Engineer: The target is a galectin, a sugar-binding protein, possibly just one domain of it. Its sequence is: MRKLVFALNLTCYPFSYGFVINLGQGTDKLNLHFNPRFSESTIACNSLDGSNWGQEQRADHLCFSPGSEVKFTVTFESDKFKVKLPDGHELTFPNRLGHSHLSYLSVRGGFNTTSFKLKE

The starting design, a 66-residue minibinder, is: MKKKLKIEAKKDKDGDLKITGFPSFTQLVIELDEDDLKIETSNPDGEVTEVIITKDDKKKLIKILQ

Where is the site?

Analyst: Mainly on the target's C-terminal strands, around residues 102 to 120, which pair with binder strands 3 and 4. Every structure and binding call here is predicted rather than measured. Residues are the binder's unless I assign them to the target.

Engineer: In the first trial, are L17→I, I64→E and L65→I likely to hurt the interaction?

Analyst: No, predicted binding stays about the same, so they are not kept. I17 retains the backbone hydrogen bond to target L118 and adds packing on target E120. Helix positions 64 and 65 lose their contacts, while L37 reaches target L118, so gains may offset losses.

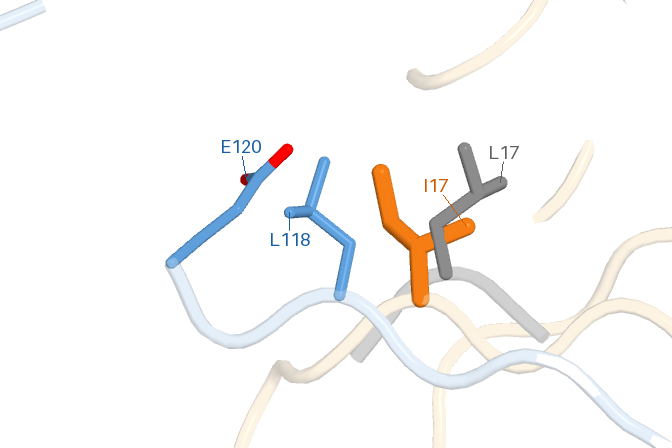
L17→I by target L118 and E120, with the old side chain gray, the new orange and target residues blue. Dashes in these pictures mark polar contacts in a single prediction; the text goes by what most predictions agree on, which may be fewer bonds.

Engineer: True or false: T26→N would cost some binding.

Analyst: False; it gains predicted binding and becomes the current lead. On strand 4, T26 only grazes target V107. N26 hydrogen-bonds to the backbone of target G109 through both its backbone and its side-chain amide, which probably secures the strand pairing.

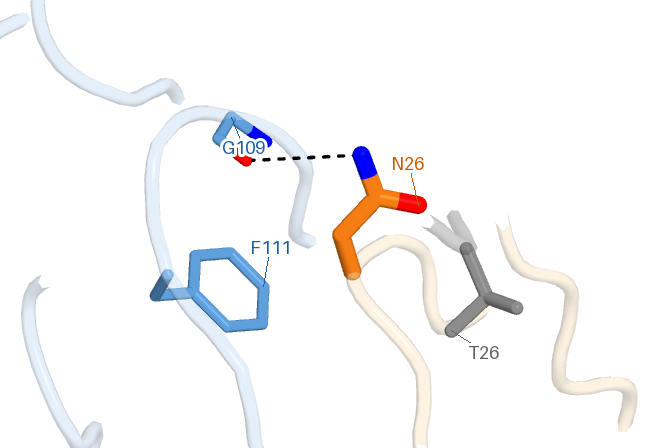
T26→N by target G109 and F111.

Engineer: Should E31→H with K38→R and I52→S be avoided?

Analyst: Yes, predicted binding drops. H31 packs on target Y104 as E31 does, and the other two make no lasting target contact, but F25 loses its backbone bond to target T113. No single substitution can be blamed.

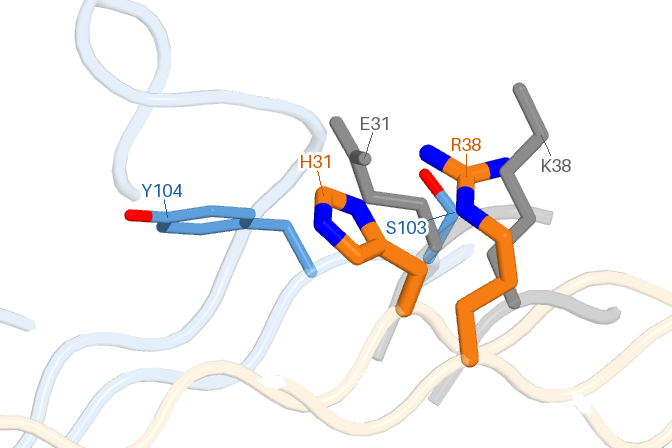
E31→H and K38→R, with target S103 and Y104.

Engineer: True or false: relative to the current lead, K18→L would favor binding.

Analyst: False; modelled binding is essentially unaffected, and K18 stays. Both strand 3 side chains pack on target K117, suggesting that the contact needs carbon atoms more than charge.

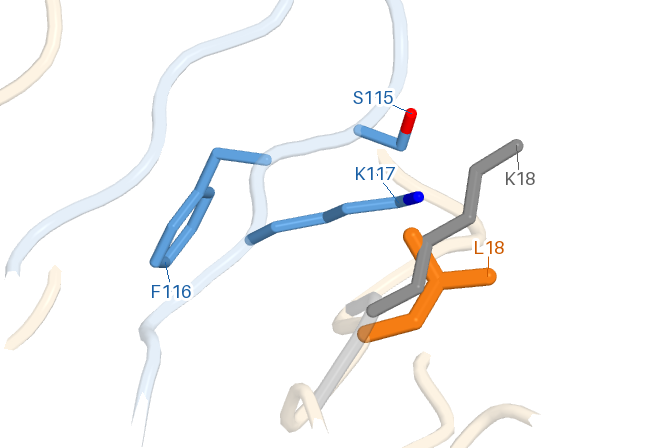
K18→L by target S115, F116 and K117.

Engineer: What happens to binding with L17→D?

Analyst: It is predicted to fall sharply, with no reliable bound arrangement. L17 pairs with the backbone of target L118, as isoleucine can. Aspartate is charged and a poor strand former, so it may disrupt that pairing.

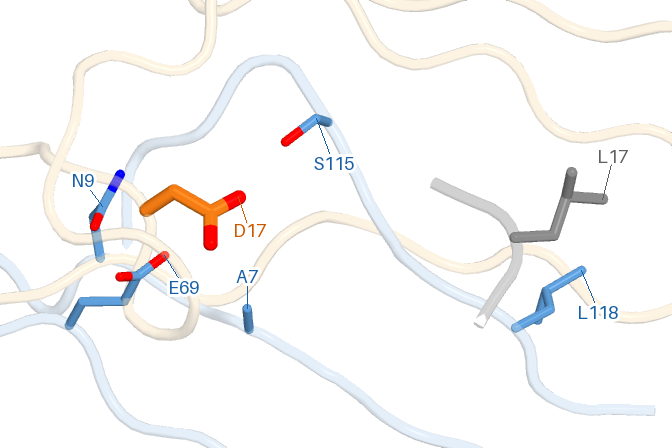
L17→D laid onto the earlier design's pose, with target residues including S115 and L118.

Engineer: Are E31→H and K58→R together likely to hurt?

Analyst: Yes, badly: the prediction no longer places the binder with confidence. E31 lies against target Y104 in the current lead, while helix residue K58 has no stable contact. Histidine at 31 recurs in both weakened combinations, making it a suspect, though it is never tried alone.

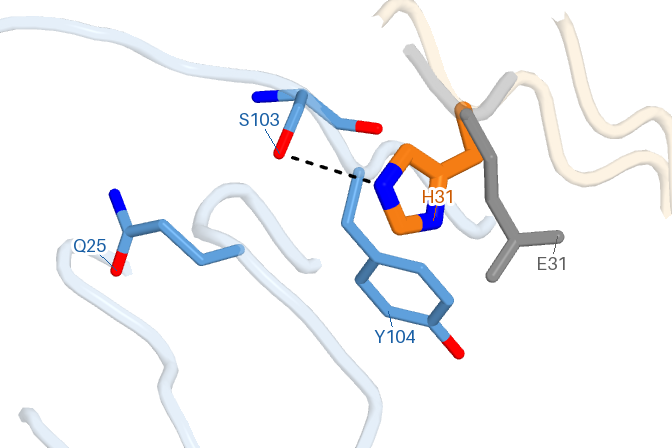
E31→H with target Q25, S103 and Y104.

Engineer: True or false: K18→L with E34→G would cost binding.

Analyst: False; predicted binding is retained, and the current lead stands. L18 again rests on target K117, and loop position 34 engages the target neither before nor after.

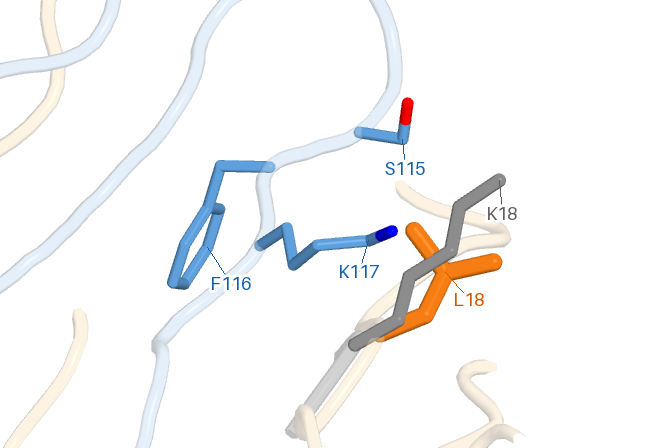
K18→L beside target S115, F116 and K117.

Engineer: Should S24→G with K63→R be avoided?

Analyst: Yes, computed binding plunges and the docking becomes uncertain. Glycine removes the loop hydroxyl that hydrogen-bonds to target N112, while helix residue K63 has no persistent contact to lose. This trial cannot separate their effects.

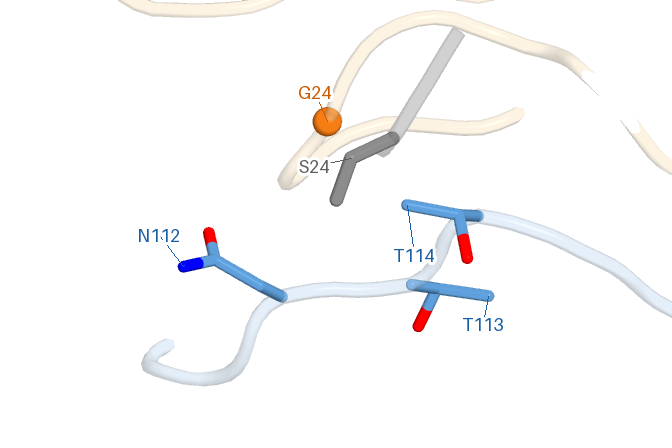
S24→G by target N112, T113 and T114.

Engineer: True or false: L28→V would favor binding.

Analyst: False; it is predicted to disfavor binding strongly, leaving no trustworthy complex. On strand 4, L28 pairs with target V107 and packs on target V107 and F116. Valine is shorter and probably cannot fill that hydrophobic space.

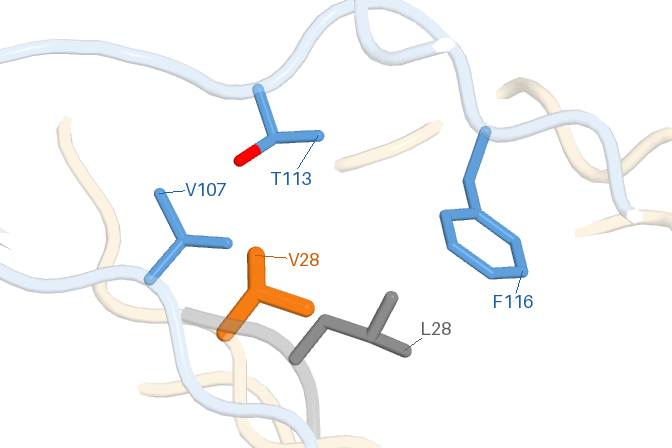
L28→V by target V107, T113 and F116.

Engineer: What does E31→N do?

Analyst: Predicted binding decreases steeply, and no dependable binding mode emerges. Asparagine lacks both the reach and the charge of the glutamate lying on target Y104, and either could matter.

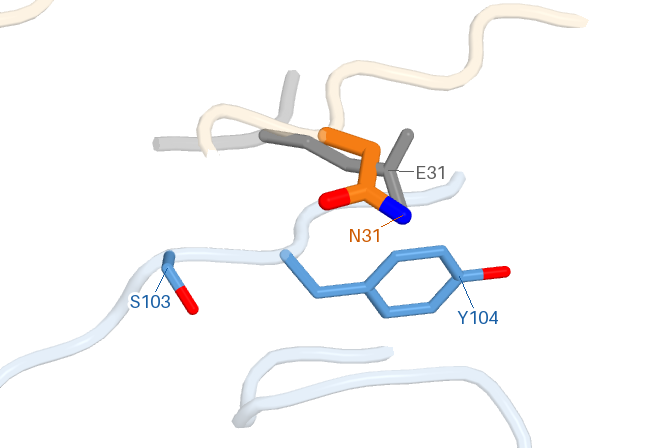
E31→N by target S103 and Y104.

Engineer: Is E31→D likely to hurt?

Analyst: Yes, predicted binding falls, though less than with asparagine. D31 still packs on target Y104, but F22 loses target F116 and S24 loses its bond to target N112. I infer that the negative charge helps and glutamate's length helps further.

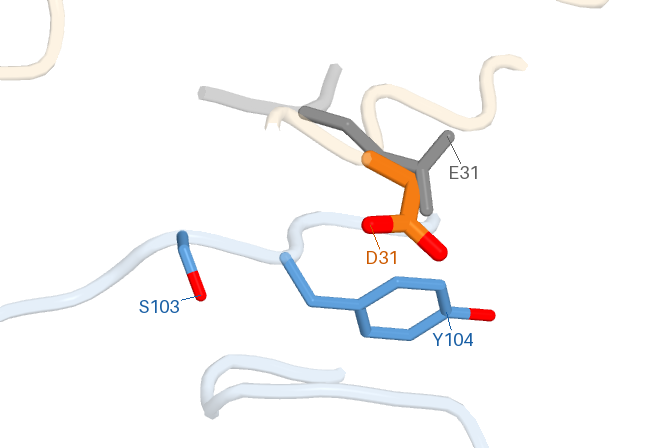
E31→D by target S103 and Y104.

Engineer: True or false: I7→V, S24→G and L61→V would cost binding.

Analyst: False; predicted binding improves, and all three enter the current lead. G24 gives up the hydrogen bond to target N112, but G21 and F25 gain backbone bonds to target T114 and N112, respectively. Glycine may let the loop settle differently. Positions 7 and 61 show no regular target contact here, and the credit belongs to the set.

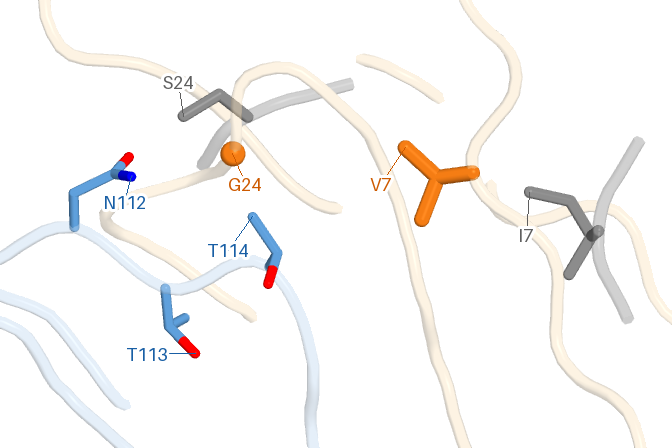
S24→G and I7→V, with target N112, T113 and T114.

Engineer: Should I53→L be avoided?

Analyst: No, it boosts predicted binding and joins the current lead. Neither side chain on strand 6 holds onto the target. Salt bridges appear from D14 and D16 to target K71, and from D16 to target K119, but the contacts don't explain how this substitution brings that about.

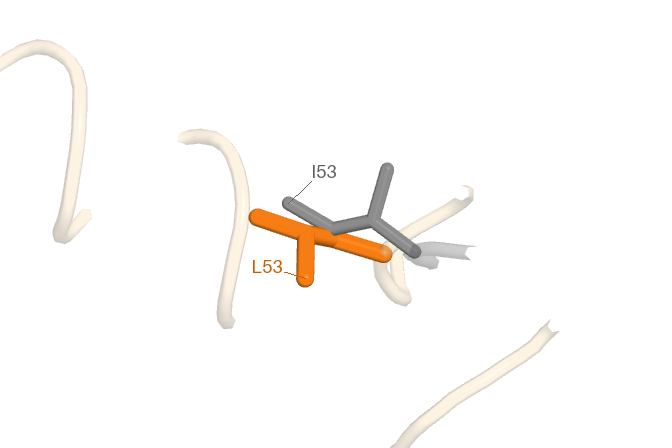
I53→L, with no target residue close enough to draw.

Engineer: True or false: F25→A with L65→M would favor binding.

Analyst: True in the prediction, and both are carried forward. A25 sheds the ring's packing on target F111 and T113 to S115, yet keeps the backbone bonds to target N112 and T113. M65 trades contacts with target R2 and L102 for packing on target S103 and L105, while L28 gains target F6 and V107. The hydrophobic fit may be closer, though neither substitution is isolated.

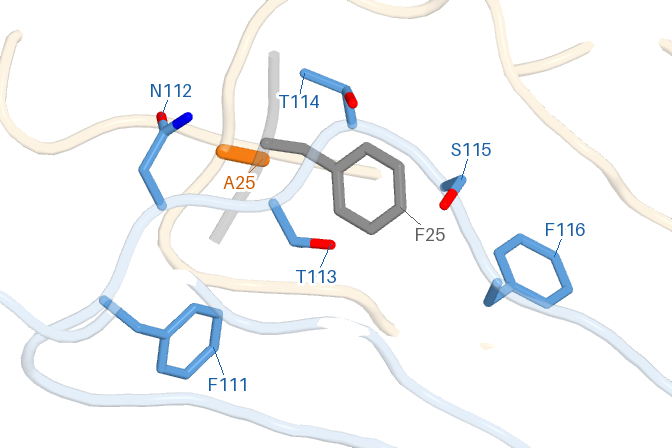
F25→A by target residues F111 through F116.

Engineer: What happens with I19→M?

Analyst: Predicted binding decreases greatly. Both strand 3 residues pair with and pack on target F116, but with methionine T20 loses its bond to target T114 and L28 loses target F6. Branched isoleucine may brace this region better than a flexible chain.

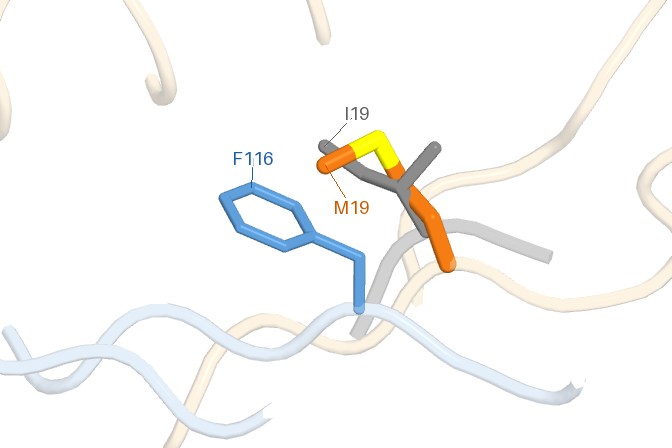
I19→M by target F116.

Engineer: Is K63→R alone likely to hurt?

Analyst: Yes, the predicted loss is large. Neither residue keeps a target contact, so the cause is unclear, although T20 loses target T114 and S115. This suggests that arginine also contributes to the earlier drop alongside S24→G.

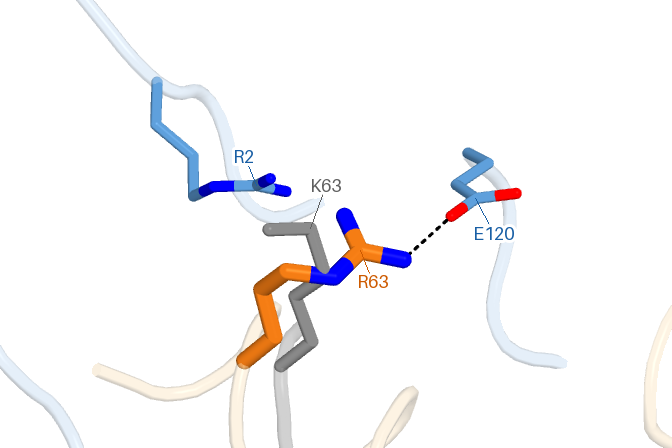
K63→R with target R2 and E120.

Engineer: True or false: K18→L, A25→F and N26→T would cost binding.

Analyst: True, much predicted binding is lost. L18 still meets target K117, and F25 keeps its backbone bonds and packs on target T113. T26 rests on target Y13 instead of bonding to target G109. Given asparagine's earlier gain, that loss probably contributes.

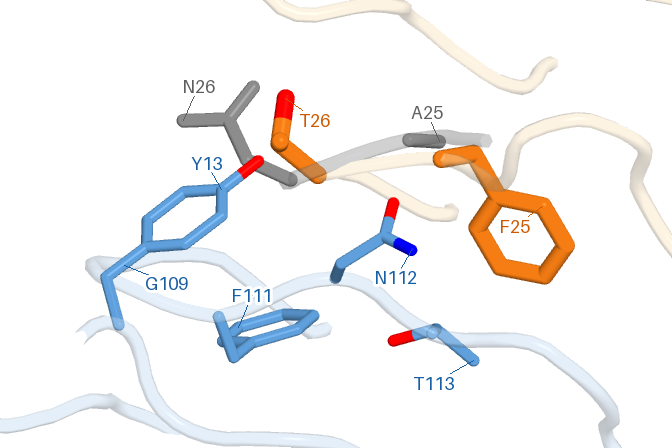
N26→T and A25→F, with target Y13, G109, F111, N112 and T113.

Engineer: Should F22→A be avoided?

Analyst: Yes, predicted binding drops heavily. The loop's F22 covers target T114, S115 and F116, whereas A22 makes no sustained contact. New backbone bonds nearby apparently cannot replace the ring.

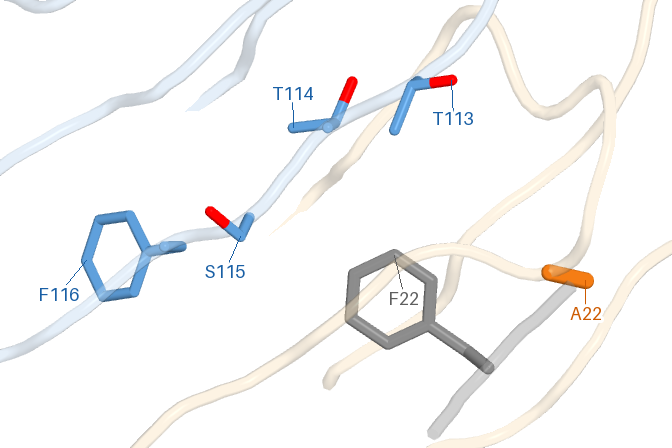
F22→A by target T113, T114, S115 and F116.

Engineer: Which design is best overall?

Analyst: The one carrying I7→V, S24→G, F25→A, T26→N, I53→L, L61→V and L65→M. It is predicted to bind far better than the start, with a confidently modelled interface. Its sequence is: MKKKLKVEAKKDKDGDLKITGFPGANQLVIELDEDDLKIETSNPDGEVTEVILTKDDKKKVIKIMQ

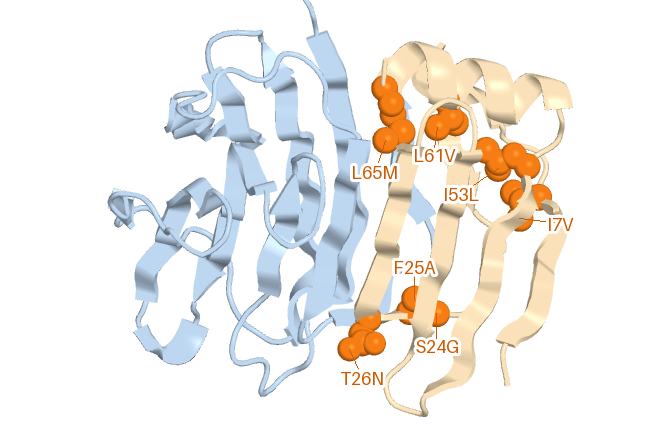
The final complex, with the target pale blue, the binder pale orange and side chains differing from the start as orange spheres.

Engineer: So what does this target want from a binder?

Analyst: The predictions favor backbone pairing on two fronts: L17 and I19 with target L118 and F116, and L28, I30 and L32 with target V107, L105 and S103. Around target F116 they favor well-fitted hydrophobic side chains: isoleucine at 19, phenylalanine at 22 and leucine at 28. Asparagine suits 26, bonding to target G109, and glutamate suits 31, against target Y104. In the final model, K11, D12 and D16 add salt bridges to target E120, K117 and K119, while V61, I64 and M65 supply helix packing.

Position 18 accepts lysine or leucine, and small residues at 24 and 25 do well in combination with other substitutions. The predictions argue against aspartate at 17, methionine at 19, smaller side chains at 22 or 28, the replacements tried at 31, and arginine at 63.